# Side-chain replacements in a minibinder for cytochrome c oxidase assembly factor 4

The target is the cytochrome c oxidase assembly factor 4 homolog from Pancrustacea.

Target sequence: MSADPHKRSRSAAGEDEDEEDPVEAMISKTGCLEKHYAVQFCMADNKDWRKCQIEVKDFQNCINEYHMNKNT

Starting binder: SVLLAAGKLRVRIERNKDGKTATVTVSRGKEEFTFVDLAARRAERLIRAVKELAKKGSLASRISFRSLAAMLATANFGKGAEQAIEILKALQ

This is the structural model for those sequences.
Amino acid sequence: MSADPHKRSRSAAGEDEDEEDPVEAMISKTGCLEKHYAVQFCMADNKDWRKCQIEVKDFQNCINEYHMNKNT
Amino acid sequence: SVLLAAGKLRVRIERNKDGKTATVTVSRGKEEFTFVDLAARRAERLIRAVKELAKKGSLASRISFRSLAAMLATANFGKGAEQAIEILKALQ
Repeated sequence: MSADPHKRSRSAAGEDEDEEDPVEAMISKTGCLEKHYAVQFCMADNKDWRKCQIEVKDFQNCINEYHMNKNT
Repeated sequence: SVLLAAGKLRVRIERNKDGKTATVTVSRGKEEFTFVDLAARRAERLIRAVKELAKKGSLASRISFRSLAAMLATANFGKGAEQAIEILKALQ
């Protein structure tokens, strides 16, 4: 999923996508950036972290695997 | 009780009366989210880590509103707080 067609009305300062985000840059190095975006999109859509538990766990598993593989 | 200001990013965290959960308000410019019933110690640890990063330069001010919201959501589960703090420490 490349873009969220339901959210195209947030173009101004709210998107802020052109500004460098150091957290996203660091997460990109782990290979888990897509799963991080899934959490971001879920939170934007639902505004309730309790509705995003699957996305959160998927991201955490990805990060855990990255750390385990890095130490192999 | 904890207030973070880094450029346009504003974060306020207050423990609820139960002492175990907290309410976090995150804003950037005109956008604002309020997260309720977060695990207080986990959320406070994350916010302190961002505050420490803010003392070291301008990187904390460039964290997007969406990335911070995602990190707060992640911090409520398992080792999520430790994962998020490791990311912030790597930026220092």

Every structure and binding effect described here is a computed prediction, not a measurement.

## R62L, A70Y and F77H

In the starting binder, Arg62 rests against the target's Pro22, Ala70 against Val39 and Gln40, and Phe77 against Trp49, Gln53 and Val56, with a backbone hydrogen bond to Gln60. With these replacements, predicted affinity drops sharply, and no reliable complex emerges. Tyrosine may crowd the alanine's site, but any of the three could be responsible.

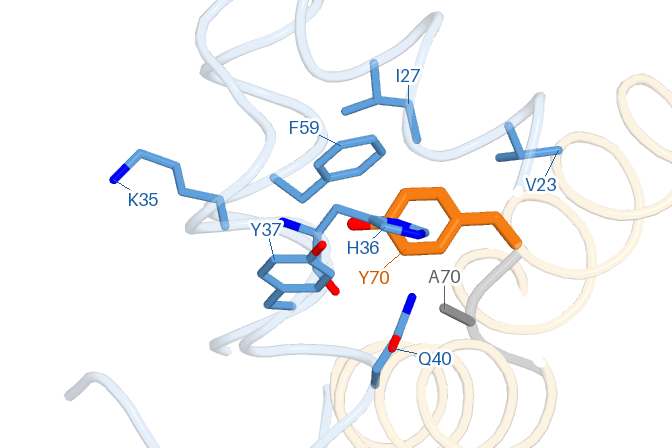
A70Y laid onto the earlier pose near target Val39's neighbours His36, Gln40 and Phe59, with the old side chain gray, the new one orange and target residues blue. Throughout, dashed lines are the polar contacts of just the one model drawn; only those that persist from model to model count as bonds in the text.

## F33A, S67T and L91K

Binder Phe33 touches target Lys47, and Leu91 touches Pro22 and Met26. Ser67 hydrogen-bonds to Asp21, Glu24, His36 and Gln40. This design likely ranks far below the start as a binder, and its placement is uncertain. An extra methyl in the serine's polar network or a charge on the leucine's nonpolar patch could each be costly.

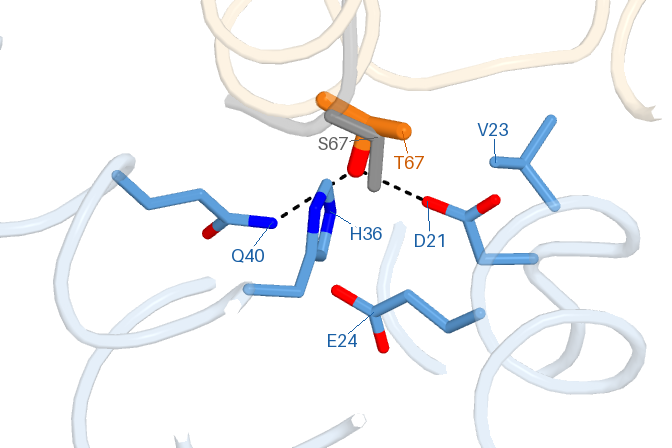
S67T with target Asp21, Glu24, His36 and Gln40.

## A90E

Ala90, in the binder's third helix, contacts target Met26. Glutamate here is predicted to improve binding. It keeps that contact and reaches farther, hydrogen-bonding to target His67 and forming a salt bridge with target Lys70. These pairings plausibly outweigh the contacts lost elsewhere, and A90E is carried forward.

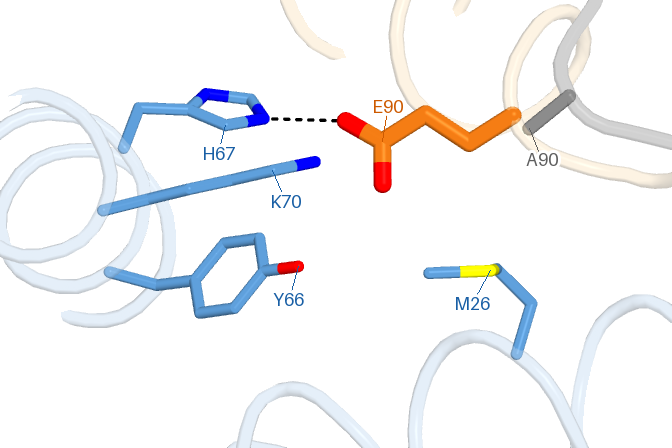
A90E with target Met26, His67 and Lys70.

## L38R, R66I and F77N

Binder Leu38 and Phe77 both lie against target Trp49, while Arg66 lies against Gln40. Probably, these replacements leave the binder holding far less tightly than the best design so far. No dependable pose results. Making two of the tryptophan's hydrophobic partners polar is a reasonable suspect, though R66I may contribute.

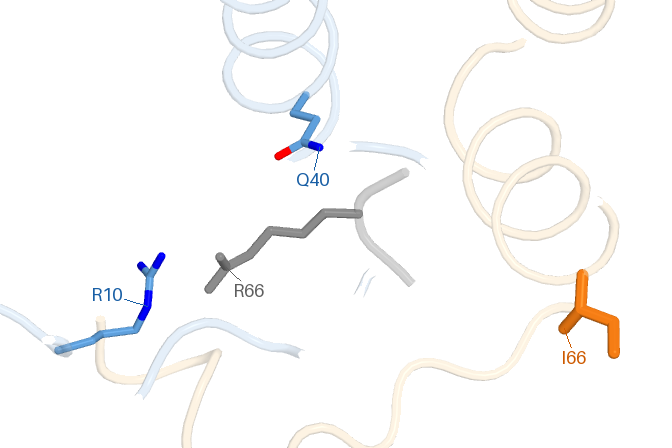
R66I laid onto the earlier pose, with target Arg10 and Gln40.

## L59A

Leu59, in a binder loop, sits against target Pro22. The alanine version is expected to bind more weakly than the best design so far. Ala59 still reaches the proline but presumably covers less of its ring, and binder Ile87 loses touch with target Ile63. Leucine stays.

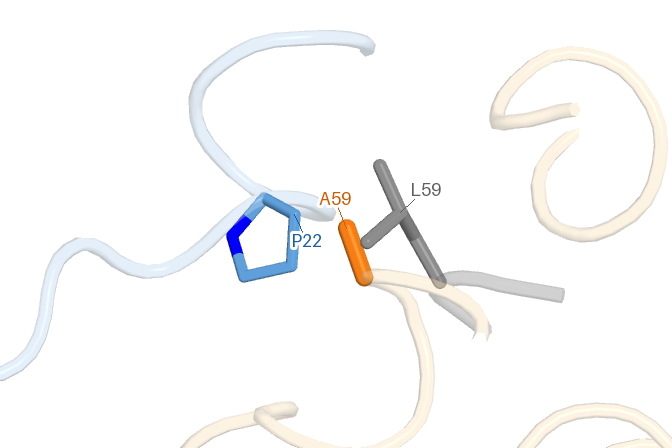
L59A with target Pro22.

## F35L, A70L and N76M

Binder Phe35 contacts target Met43, Ala70 contacts Val39 and Gln40, and Asn76 contacts Trp49. Predicted affinity is severely compromised by these replacements, with no trustworthy binding mode. Position 70 has again grown larger, but its effect cannot be separated from the others here.

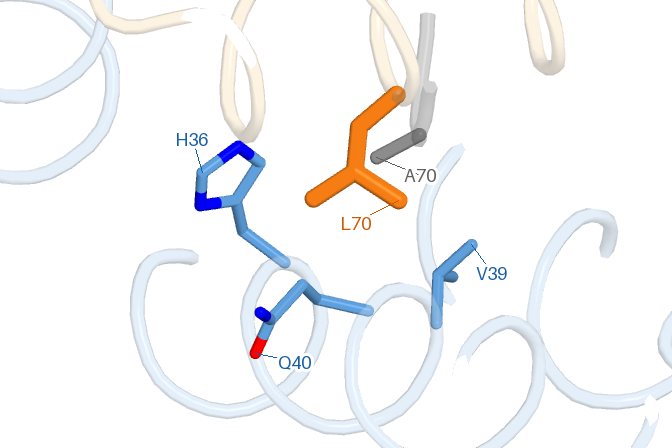
A70L with target His36, Val39 and Gln40.

## F33V

Phe33, on a binder strand, leans on target Lys47. With valine, modelled affinity is about the same. The smaller side chain still meets the lysine, suggesting that an aromatic ring is unnecessary. The best design so far keeps phenylalanine.

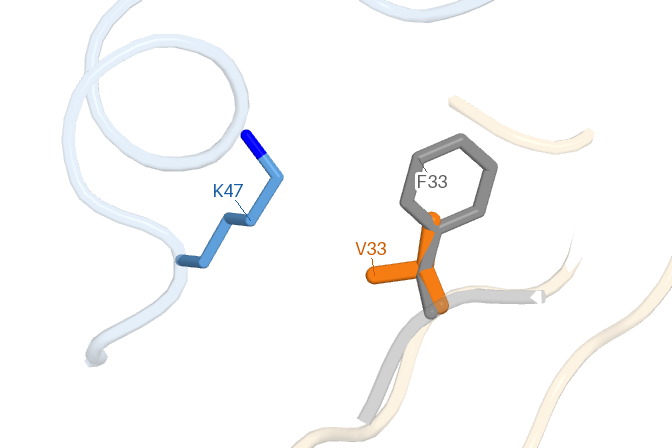
F33V with target Lys47.

## M71A

Met71, in the binder's second helix, only grazes target Val23 and Ile27. With M71A, the binder likely ranks far below the best design so far, and no convincing complex forms. Such light contacts do not explain the loss. Perhaps the side chain fills space that supports the binder's own shape.

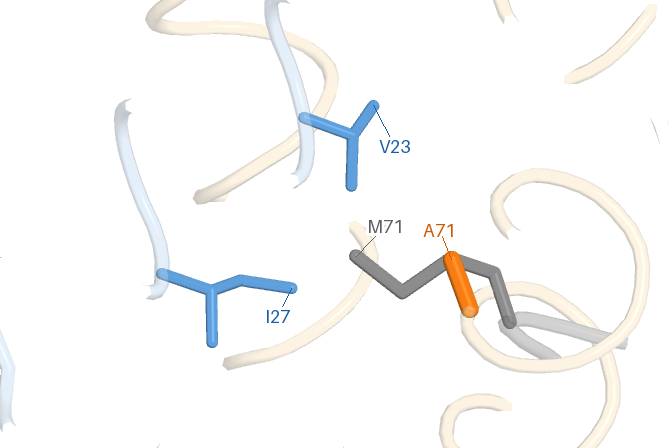
M71A with target Val23 and Ile27.

## M71L

The same methionine, at the fringe of target Val23 and Ile27, now becomes leucine. This replacement hardly moves predicted binding. Leu71 settles against Val23, and the contrast with alanine suggests that hydrophobic bulk is what counts. Methionine is retained.

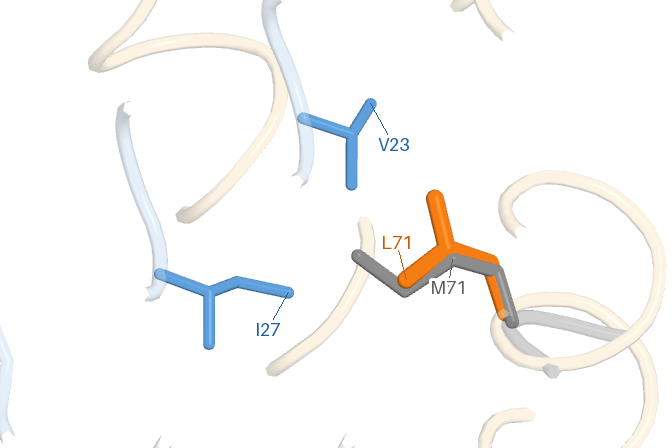
M71L with target Val23 and Ile27.

## A70F, T74V and Q83T

Binder Ala70 faces target Val39 and Gln40. Thr74 contacts Phe59 and Gln60, and Gln83 contacts Gln60 and Ile63, with both also hydrogen-bonding to Gln60. The new design probably binds much less tightly, and it finds no reliable position. Crowding at 70 or the shorter reach at 83 might explain this, but no replacement is isolated.

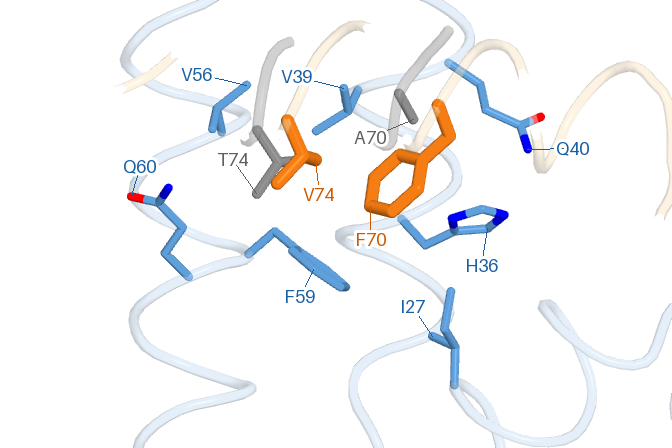
A70F and T74V with target Val39, Gln40, Val56, Phe59 and Gln60.

## L91V

Leu91, near the binder's C-terminus, covers target Pro22, Val23 and Met26. The valine design is computed to bind about as strongly as the best design so far. Val91 keeps Pro22 and Met26, while binder Met71 picks up Val23, possibly compensating. The replacement is not carried forward.

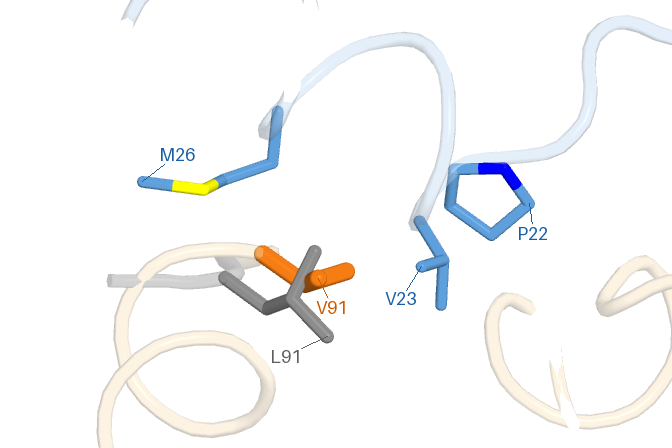
L91V with target Pro22, Val23 and Met26.

## S64V

Ser64, in the loop before the binder's second helix, hydrogen-bonds to target Asp21. Valine greatly reduces predicted affinity and leaves the pose unresolved. It has no hydroxyl to offer the carboxylate, and its branched side chain may also fit the loop poorly.

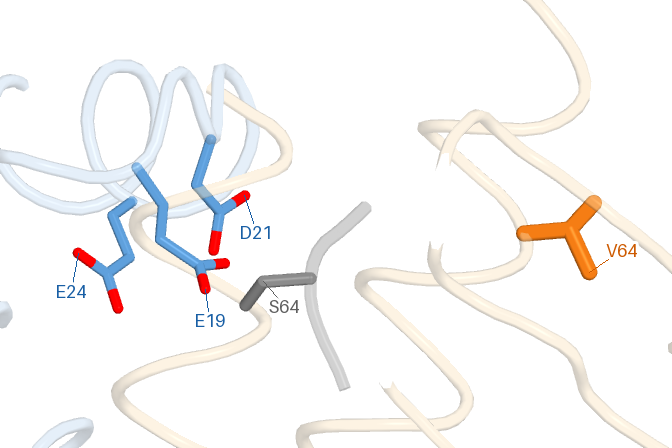
S64V laid onto the earlier pose, with target Glu19, Asp21 and Glu24.

## N76W

Binder Asn76 lies beside target Trp49. With tryptophan in its place, predicted affinity falls steeply, and no credible complex is found. Binder Leu38 and Phe77 already flank Trp49, so there may be no room for another large ring.

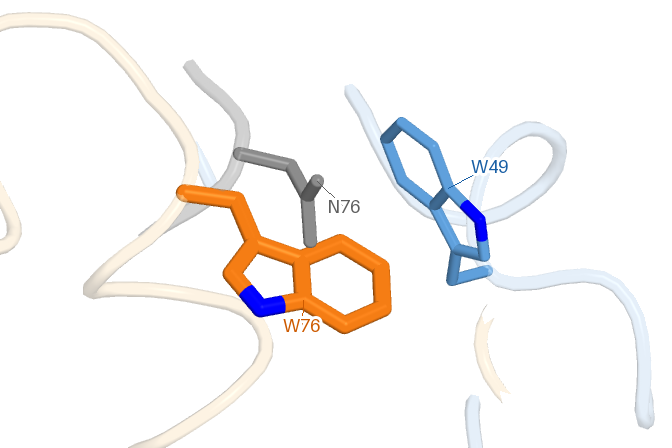
N76W with target Trp49.

## A70L

Binder Ala70, against target Val39 and Gln40, is now replaced on its own. With A70L, the design likely ranks far below the best design so far, and it lacks a dependable pose. Leucine alone is therefore enough to account for the earlier loss with F35L and N76M. The helices probably approach too closely for a large side chain, which also fits the tyrosine and phenylalanine designs.

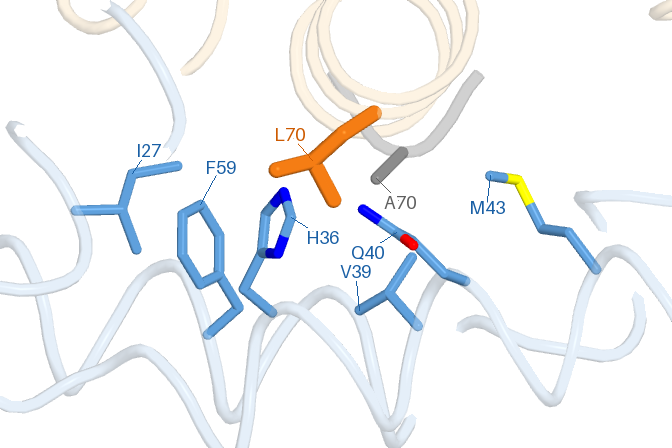
A70L with target Ile27, His36, Val39, Gln40, Met43 and Phe59.

## V36R, A69I and G78P

Binder Val36 just brushes target Trp49, Ala69 just brushes Met43, and Gly78 has no consistent partner. Together, the replacements improve predicted binding. Arg36 forms a salt bridge with target Asp48 and a backbone hydrogen bond to Trp49, although it nears the like-charged Arg50. Ile69 rests on Met43, and the Pro78 backbone hydrogen-bonds to Gln60. Charge pairing, fuller packing and a stiffer loop could each help, and all three replacements are carried forward.

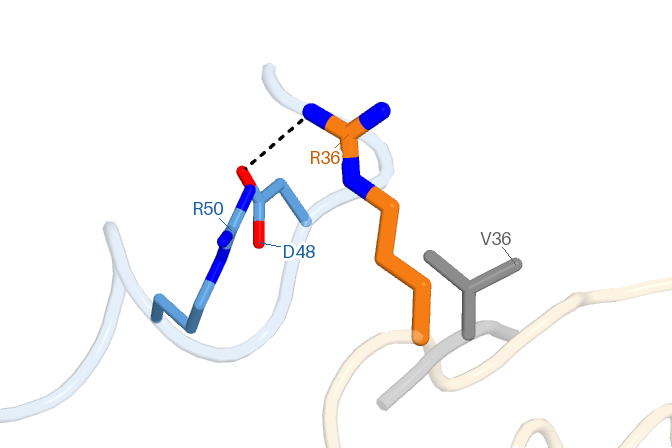
V36R with target Asp48 and Arg50.

## I69V, A73H and F77Y

Binder Ile69 and Ala73 both contact target Met43, and Phe77 contacts Trp49, Gln53 and Val56. This combination probably binds far less tightly. Val69 now scarcely reaches Met43, while His73 extends to Trp49 and Cys52, and Tyr77 adds a hydrogen bond to the Trp49 backbone. Binder Phe35, Arg36 and Arg42 lose contacts with that tryptophan. The added bulk may disturb the fit, though the cause is not isolated.

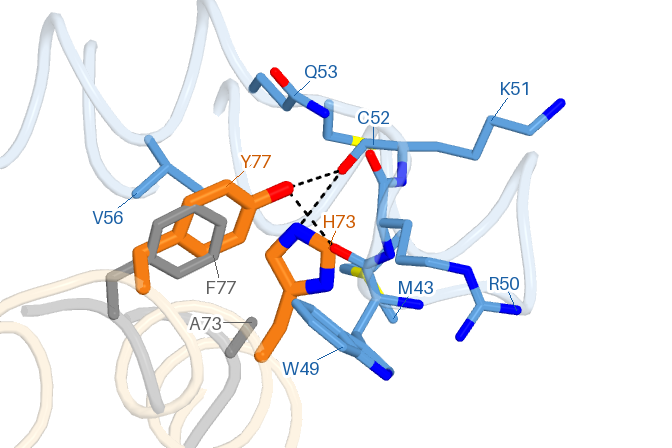
F77Y and A73H with target Met43, Trp49, Cys52, Gln53 and Val56.

## T74I

Binder Thr74 sits against target Val56, Phe59 and Gln60. The isoleucine design is expected to bind more strongly than the best design so far. Ile74 trades Gln60 for Val39, giving it a wholly hydrophobic set of partners that likely suits it better than a hydroxyl-bearing residue. The earlier valine, accompanied by A70F and Q83T, was no clean test of this idea. T74I is carried forward.

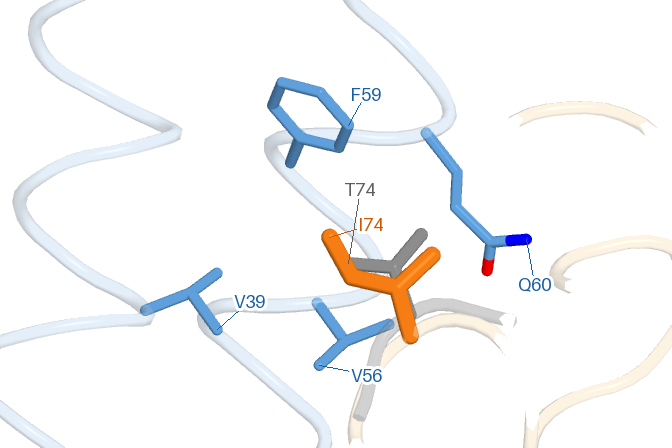
T74I with target Val39, Val56, Phe59 and Gln60.

## K17E

Binder Lys17 lies in a loop with no lasting target contact. Reversing its charge severely compromises predicted affinity, and no reliable pose remains. Direct contacts cannot explain this. An effect on the binder's fold or on long-range electrostatics is possible.

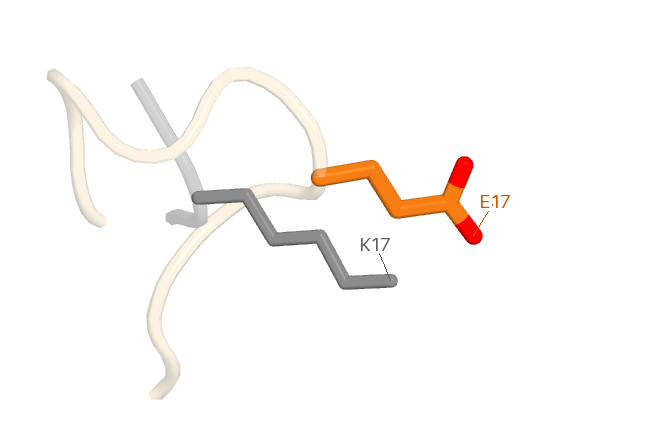
K17E laid onto the earlier pose, with no target residue close enough to draw.

## The final design

The best design overall carries V36R, A69I, T74I, G78P and A90E. It is predicted to bind far better than the start, with a confidently modelled interface. The salt bridges first seen for Arg36 and Glu90 do not appear in this model, so they are uncertain explanations for the gains.

Final binder: SVLLAAGKLRVRIERNKDGKTATVTVSRGKEEFTFRDLAARRAERLIRAVKELAKKGSLASRISFRSLIAMLAIANFPKGAEQAIEILKELQ

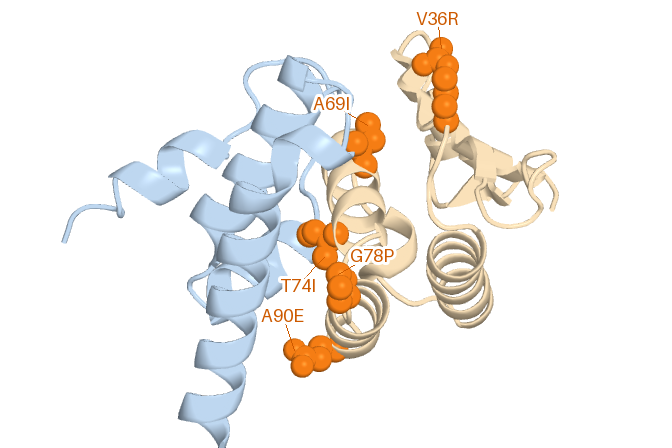
The final complex, with the target pale blue, the binder pale orange and the side chains that differ from the start as orange spheres.

## What this target wants from a binder

The predictions favor a closely fitted second helix on the binder, with small Ala70 against target Val39 and Gln40, and isoleucine at 74 against Val39, Val56 and Phe59. Position 71 needs hydrophobic bulk, either methionine or leucine. Binder Phe35, Ile69 and Ala73 cover target Met43, while Leu38, Asn76 and Phe77 surround Trp49, although most of these were not tested singly.

Near target Pro22, the models prefer leucine to alanine at binder position 59 and accept leucine or valine at 91. They retain Ser64 and Ser67 as small hydrogen-bonding partners for target Asp21 and its neighbours, and favor glutamate over alanine at 90. Position 33 tolerates valine.

The predictions argue against large side chains at 70, tryptophan at 76, valine at 64 and alanine at 71. They also disfavor glutamate at 17, a reminder that a residue with no steady target contact can still matter.